Reading a binder interface on a Paenibacillus ketopantoate reductase family protein

How does a small protein hold a surface that mixes exposed backbone, greasy side chains and positive charges? The backbone needs hydrogen-bond partners, the greasy patches need cover, and the charges need either water or a suitable neighbour. That is the problem posed by this site on a ketopantoate reductase family protein from Paenibacillus.

The target sequence, possibly a single domain: MRILVFGAGVLGSYLAHVLVRGGNDVTILARGKRAEQLNKDGLVIRHYFQRKITVDEVKVIHALQSDDLYDLVFVVMKYNDFPAVLPILAENRSRNMVLVGNNADPHGMRNLLKEMSAVEKSVVFGFQLNGGIREESGRIICIRGGGQMILGSLDGEIPFKPVLENAFKHVKYKSAYHEGMDAWLKSISSLLWL

The starting binder, 88 residues long: GVSVEELIKIMIEIFEILDKLEEKYEEEGKQLLMDLVFEFNDETGEYDGEVIILSDKEINEELLKHVKFIQNIFKEHGIKFMISVYPQ

Structure prediction before any mutation:
């Protein structure tokens, strides 16, 4: 499948690695220095306890165009960053959106994205757990094993669930599917010192 | 600031604590999932961290004690971070 990973931090980079290993045609949206690192070196991950380094070749784009088309779009961001990207997602013609990360207003974000979009959007929410570090060089250090993804709907059936299952079909990646994810997506955040 | 090798050692120590706490929750039929993510900040030359906590039960004093312990470890090392808690 053609898959966009929108976000190139630790979590987005690891998800892209998983999806490439799943046999998908993966593109990462990245900017500035991160895009240069990915283009120069590929997607480099140090698997700390496995004592191995992987390098995946990924396509890199700097911006999502309105006419770009993906079977899946994973938006991997902190919730404070989602409002800035909603207009970009809404203008793009891709249909299947996975909003990954802390989200304080998932109903509001889903409703706003659907209302802003000319093309009807289907929205899944996700939460990714993958302990790691992104170094200055852009290398990812994965410390806590293969990680996991929790995916689901806020209410009712999980839209495009077979498409999501197919994206992970050929890789050992811990994934779970839940309906009614609203309550656990809320968060208490604190920024402590320095 | 802290080197990446020092940060790795600190994160391993914390994950050992988190793994034990998650196991205790599982023995009680509860779910607790916790994670640590650090990004190098090119503007500051330091690592910015996030501690992520997902629980299907109310936050209690024992969990807050462990969260405070983790906070003190990062504070002692001058590591900037935030904590995100997800009640179910």
């Amino acid at each position: 499948m053609r898959i966009l990973v929108f976000g190139a931090g630790v979590l987005g980079s690891y998800l892209a690695h998983v999806l490439v290993r799943g046999g998908n045609d993966v593109t990462i949206l990245a900017r500035g220095k991160r895009a240069e690192q990915l283009n120069k070196d590929g997607l480099v991950i140090r698997h700390y306890f496995q004592r191995k380094i992987t390098v995946d070749e990924v396509k890199v784009i700097h911006a999502l165009q309105s006419d770009d088309l993906y079977d899946l779009v994973f938006v991997v961001m902190k919730y404070n960053d989602f409002p800035a990207v909603l207009p970009i997602l809404a203008e793009n013609r891709s249909r299947n959106m996975v909003l990954v990360g802390n989200n304080a207003d998932p109903h509001g974000m889903r409703n706003l994205l659907k209302e802003m979009s000319a093309v009807e959007k289907s929205v899944v929410f996700g939460f990714q757990l993958n302990g790691g570090i992104r170094e200055e060089s852009g290398r990812i250090i994965c410390i806590r094993g293969g990680g996991q993804m929790i995916l689901g709907s806020l209410d009712g059936e999980i839209p495009f669930k077979p498409v999501l299952e197919n994206a992970f079909k050929h890789v050992k990646y811990k994934s779970a599917y839940h309906e009614g994810m609203d309550a656990w997506l809320k968060s208490i955040s604190s920024l402590l010192w320095l | 600031g802290v080197s990446v090798e020092e940060l790795i050692k600190i994160m391993i120590e914390i994950f050992e604590i988190l793994d034990k706490l998650e196991e205790k929750y599982e023995e009680e039929g509860k779910q607790l999932l916790m994670d640590l993510v650090f990004e190098f900040n090119d503007e500051t030359g330091e690592y910015d961290g996030e501690v992520i906590i997902l629980s299907d039960k109310e936050i209690n004093e024992e969990l807050l004690k462990h969260v405070k312990f983790i906070q003190n470890i990062f504070k002692e090392h001058g590591i900037k971070f935030m904590i995100s808690v997800y009640p179910q």

All structures and binding effects here are computed, not measured. The binder lays its first helix against target I133, I143 and R144, pairs its first strand with target G132 and R134, and brings its other strands near target F127 and W184. Each candidate makes substitutions in the baseline, the best binder so far, and is compared with it.

In which direction does V37→T shift affinity? Upward, and by a large predicted margin. On the binder's first strand, threonine rests against target V10 and L11 just as valine does, while adding a hydroxyl to a similar shape. Elsewhere, binder S55 gains a backbone hydrogen bond to target W184, and binder E22 loses its salt bridge to target R144. The local contacts do not explain so large a gain. This candidate becomes the baseline.

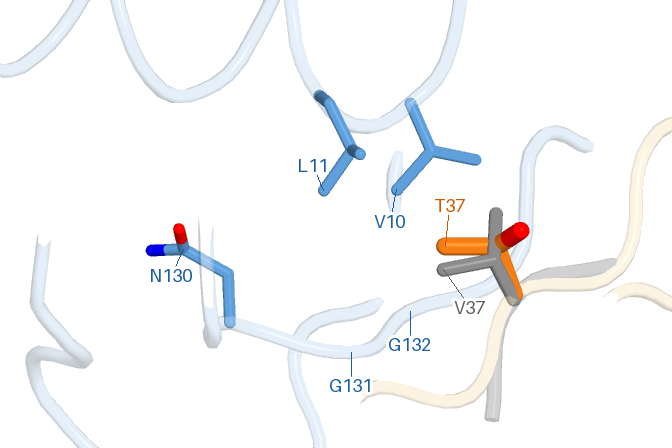
V37→T near target V10, L11 and N130 to G132, with the old side chain gray, the new one orange and target residues blue. Here and below, any dashes link polar atoms that lie close in one sampled model; a bond that most other predictions lack is treated as absent in the text.

Are E5→I, L33→E, L36→Q and L54→F tolerated together? No, predicted affinity falls sharply. Binder position 5 has no lasting contact either way, and position 36 keeps its backbone bond to target G132. On the strands, E33 stays beside target L129 but loses I150, while F54 keeps target W184 but loses F127. A charge beside a greasy patch is a plausible cost, though no substitution is isolated.

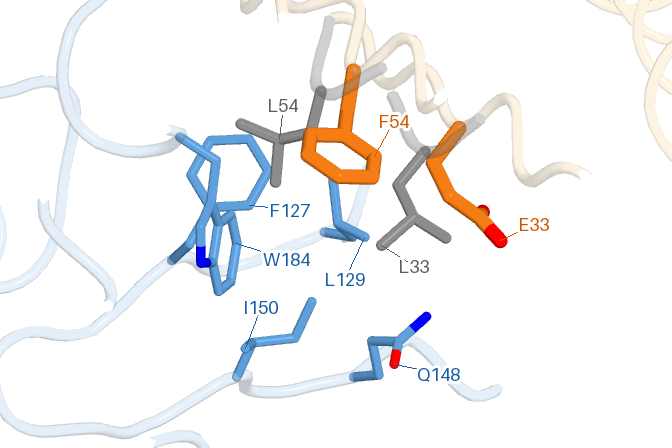
L33→E and L54→F with target F127, L129, I150 and W184.

Should we worry that Q31→E, D35→N, D56→S and P87→I might wreck binding? No, they are predicted to strengthen it. Binder loop residue 31, previously just grazing target H178, now hydrogen-bonds to it and lies against W184. On the first strand, N35 trades backbone partners at target N130 and G131 for Q128, and meets F127. Binder I87, which has the backbone NH that proline lacks, forms a backbone hydrogen bond to target S187. Position 56 still only brushes target W184. Credit belongs to the group, and all four enter the baseline.

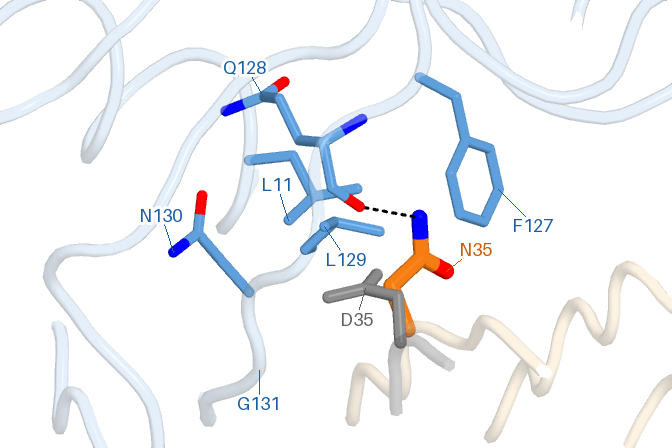
D35→N with target L11 and F127 to G131.

Which way does F40→Y move affinity? Neither way; it is likely unchanged. At the end of the binder's first strand, either ring lies against target E135 and E136, and the backbone bonds to R134 persist. The added hydroxyl finds no target partner, and the baseline keeps phenylalanine.

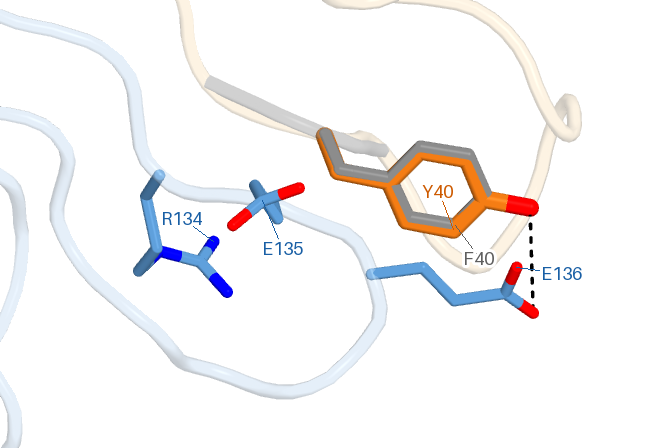
F40→Y with target R134, E135 and E136.

Can the binder take I83→A without losing affinity? No, the prediction is weaker binding. This third-strand isoleucine only skims target L191 and L192, and alanine skims L192 and W193. However, binder M82 loses target Y79, and binder I87 loses its bond to S187. Perhaps the larger side chain holds the strand in position.

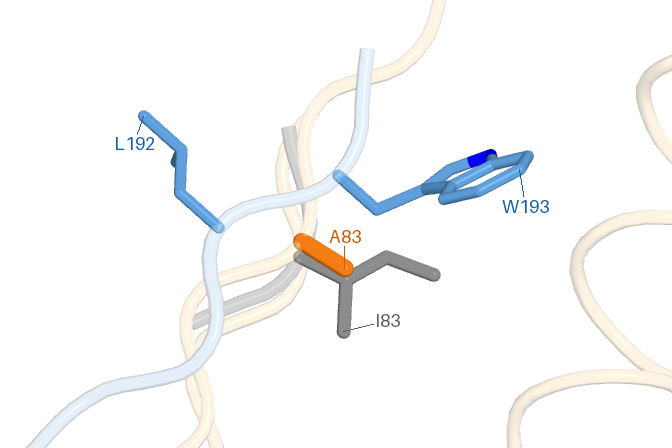
I83→A with target L192 and W193.

Is there reason to fear E5→K, E31→D, N35→D and M82→F? Yes, binding is predicted to worsen. Binder position 5 loses a faint contact with target R46. The shorter D31 still touches target H178 but loses the hydrogen bond and W184. Binder D35 returns to the backbone of target N130 and G131, while F82 adds target L192 to Y79. Lost reach at position 31 may matter, but the causes cannot be separated.

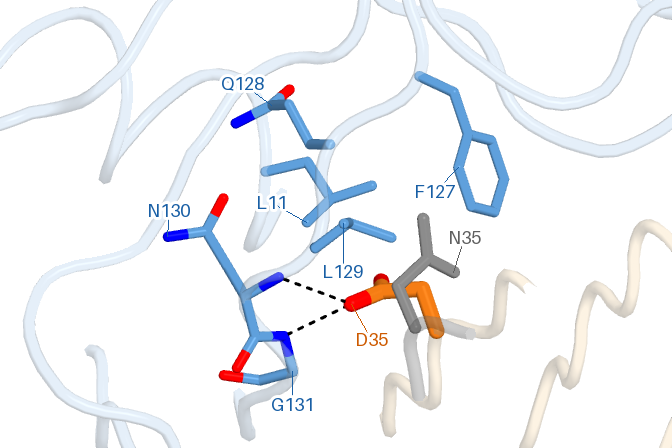
N35→D with target L11 and F127 to G131.

Where do F15→D, E39→Q, D42→S and K80→W send affinity? Steeply downward, by prediction. In the binder's helix, D15 exchanges ring contacts with target G131 and R144 for a salt bridge to R144. Binder Q39 replaces a salt bridge to target R134 with a hydrogen bond and loses the bond to V10's backbone. In the loops, S42 gives up the salt bridge to target K33, and W80 hardly reaches target L194. Any of these losses could contribute.

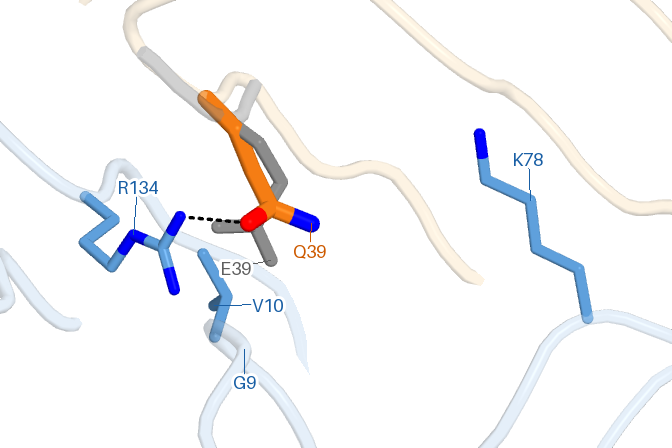
E39→Q with target G9, V10, K78 and R134.

Is E39→T tolerated? Yes, with predicted affinity about the same. The binder's glutamate touches target G9, V10 and K78, bonds to V10's backbone and pairs with the charge of R134. Threonine merely leans on R134. Those polar contacts may barely repay the cost of taking a charge out of water. The baseline stays.

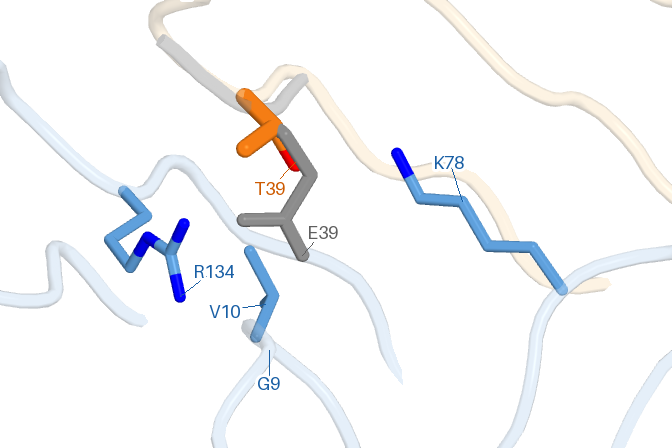
E39→T with target G9, V10, K78 and R134.

Might K80→R damage binding? No, the model suggests it leaves binding alone. Neither side chain in this binder loop holds a lasting target contact, and the charge is conserved. Lysine remains.

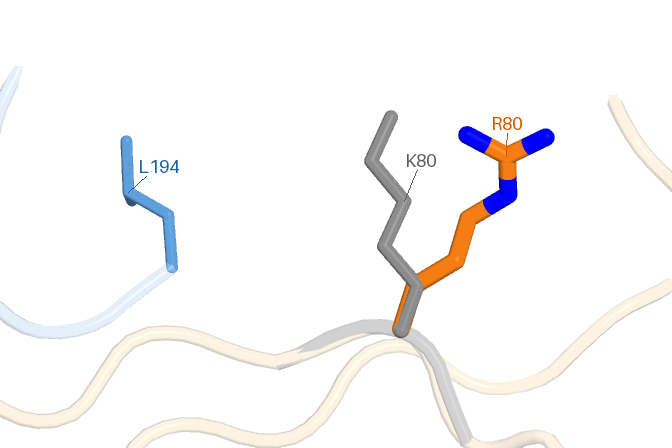
K80→R with target L194.

What do I8→Q, E31→D, F38→Y and F81→H do to affinity? They likely lower it. In the binder's helix, Q8 keeps target Y48 and I141 and bonds to R46, but loses I133 and I143. Binder D31 again lacks the hydrogen bond to target H178, and H81 has a looser hold on target L194 than phenylalanine has. Binder Y38 preserves the strand pairing. E31→D has now appeared in two weaker candidates, though never alone.

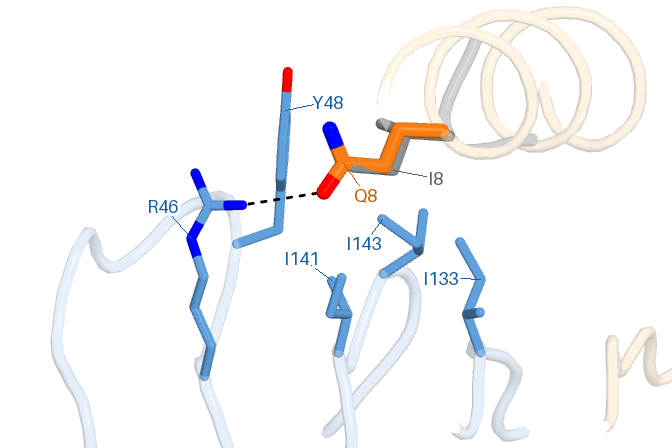
I8→Q with target R46, Y48, I133, I141 and I143.

Does affinity survive L36→K intact? No, some is predicted to be lost. The binder's backbone still pairs with target N130 and G132, but the lysine brings a positive charge close to target R144. Repulsion is a reasonable inference from this lone substitution.

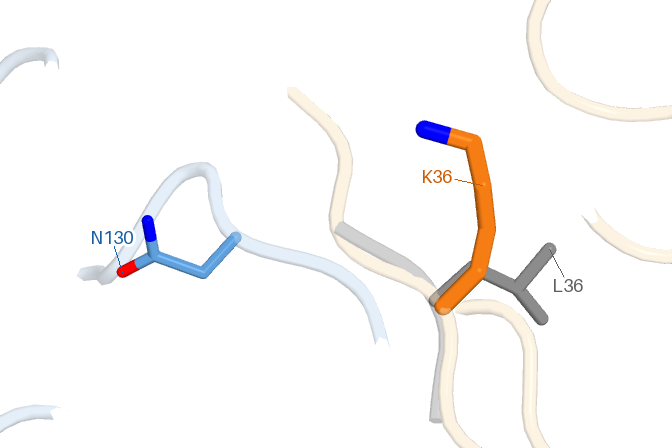
L36→K with target N130.

Should I8→N make us nervous? No, computed binding hardly moves. The binder's isoleucine sits among target Y48, I133, I141 and I143, and asparagine retains only Y48 and I143. Despite its greasy surroundings, this helix position appears forgiving, which also cautions against blaming I8→Q for the earlier drop. Isoleucine stays.

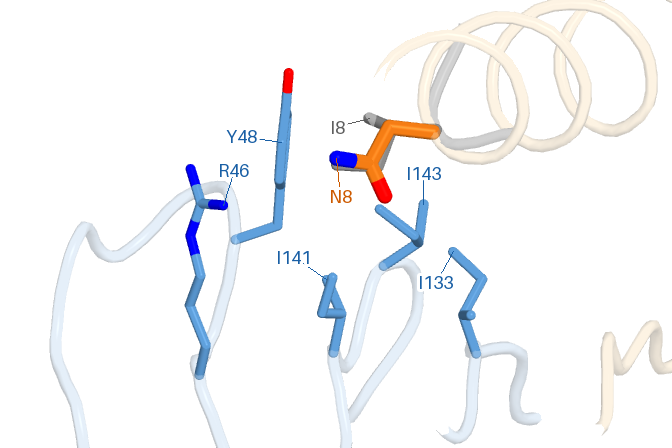
I8→N with target R46, Y48, I133, I141 and I143.

Does F15→L push affinity up or down? Neither, as far as the prediction shows. The binder's leucine loses target G131 but still lies along R144, so an aromatic ring seems unnecessary here. The baseline is unchanged.

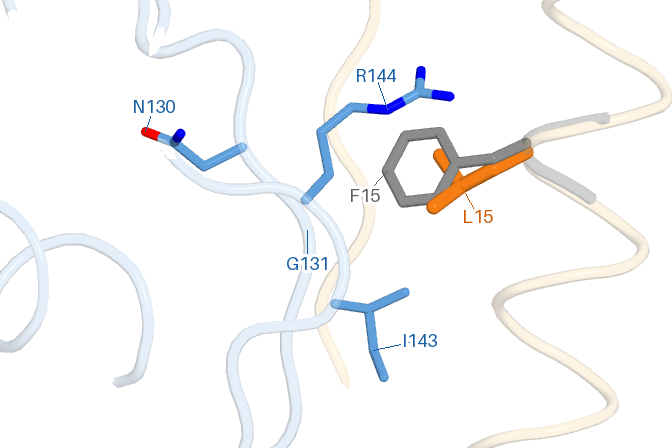
F15→L with target N130, G131, I143 and R144.

Can the interface absorb N35→I, L54→H, S55→W and V85→Y? No, the predicted loss is large. Binder I35 touches target L11 and F127 to L129 but cannot make asparagine's hydrogen bond to Q128. On the second strand, H54 keeps target F127 and W184 and adds a hydrogen bond to W184, while W55 loses serine's backbone bond to it. Binder Y85 gains backbone pairing with target I188. New contacts evidently do not guarantee improvement, and no single culprit emerges.

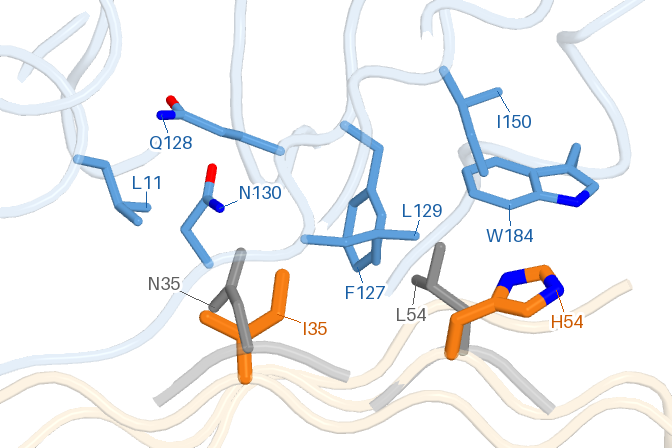
N35→I and L54→H with target L11, F127 to N130, I150 and W184.

Could E39→A undo binding? No, binding is expected to stay about level. Alanine only grazes target K78 and R134. Together with the threonine result, this suggests that the binder's glutamate is dispensable despite its many contacts, though the baseline retains it.

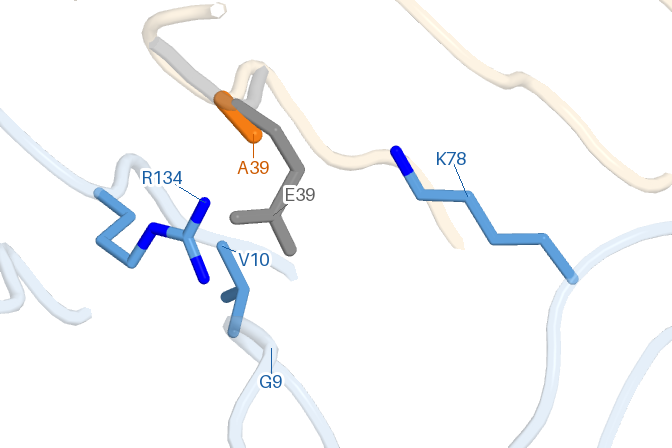
E39→A with target G9, V10, K78 and R134.

How does affinity respond to I12→L, F15→D, L54→F and F81→W? It likely drops. In the binder's helix, L12 adds target Y48 to F49, and D15 forms a salt bridge to target R144 but loses G131. Binder F54 adds target M181 to F127 and W184, and W81 keeps target L194. Elsewhere, binder L36 loses backbone pairing with target N130. F15→D and L54→F each recur in weaker candidates, but neither is tested alone.

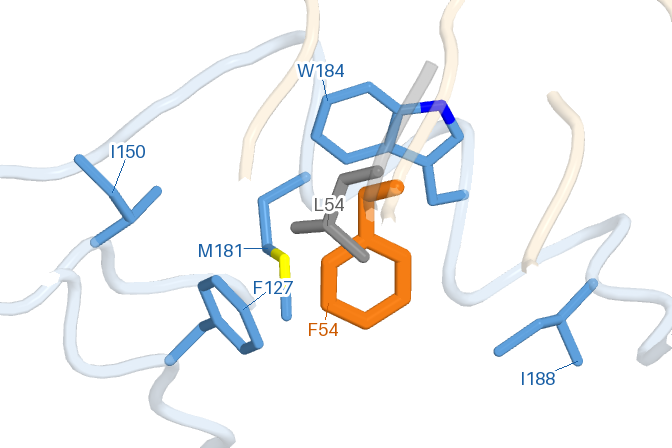
L54→F with target F127, I150, M181, W184 and I188.

The best design overall therefore carries Q31→E, D35→N, V37→T, D56→S and P87→I. It is predicted to bind far better than the start, with a confidently modelled interface.

Its sequence: GVSVEELIKIMIEIFEILDKLEEKYEEEGKELLMNLTFEFNDETGEYDGEVIILSSKEINEELLKHVKFIQNIFKEHGIKFMISVYIQ

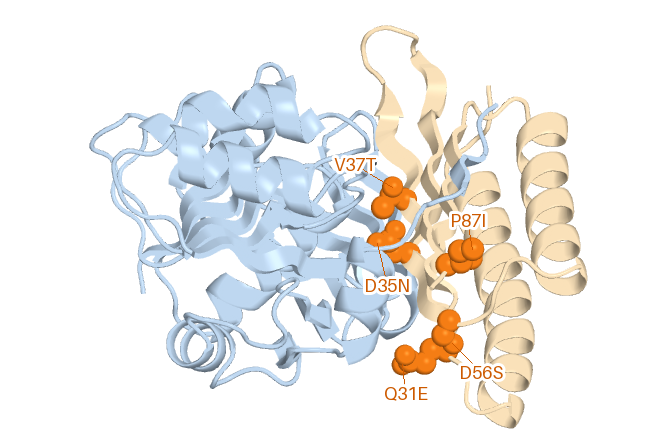
The final complex, with the target pale blue, the binder pale orange and side chains that differ from the start as orange spheres.

What does this target want from a binder? The predictions favor a strand whose residues 36, 38 and 40 pair with the backbone of target N130, G132 and R134. They favor threonine at binder 37, beside target V10 and L11; in the final model it also hydrogen-bonds to target K78. As a group, they favor binder E31 reaching target H178, N35 bonding to Q128 and I87 bonding to S187, along with S56. Leucines at binder 33 and 54 cover the patch formed by target F127, L129 and W184, and are prudent to keep.

The predictions leave room at binder positions 8, 15, 39, 40 and 80 for the single substitutions seen there. They disfavor lysine at binder 36, near target R144, and shrinking binder I83 to alanine. More tentatively, since the evidence comes only from groups, they disfavor aspartate at binder 15 or 31 and an aromatic ring at 54.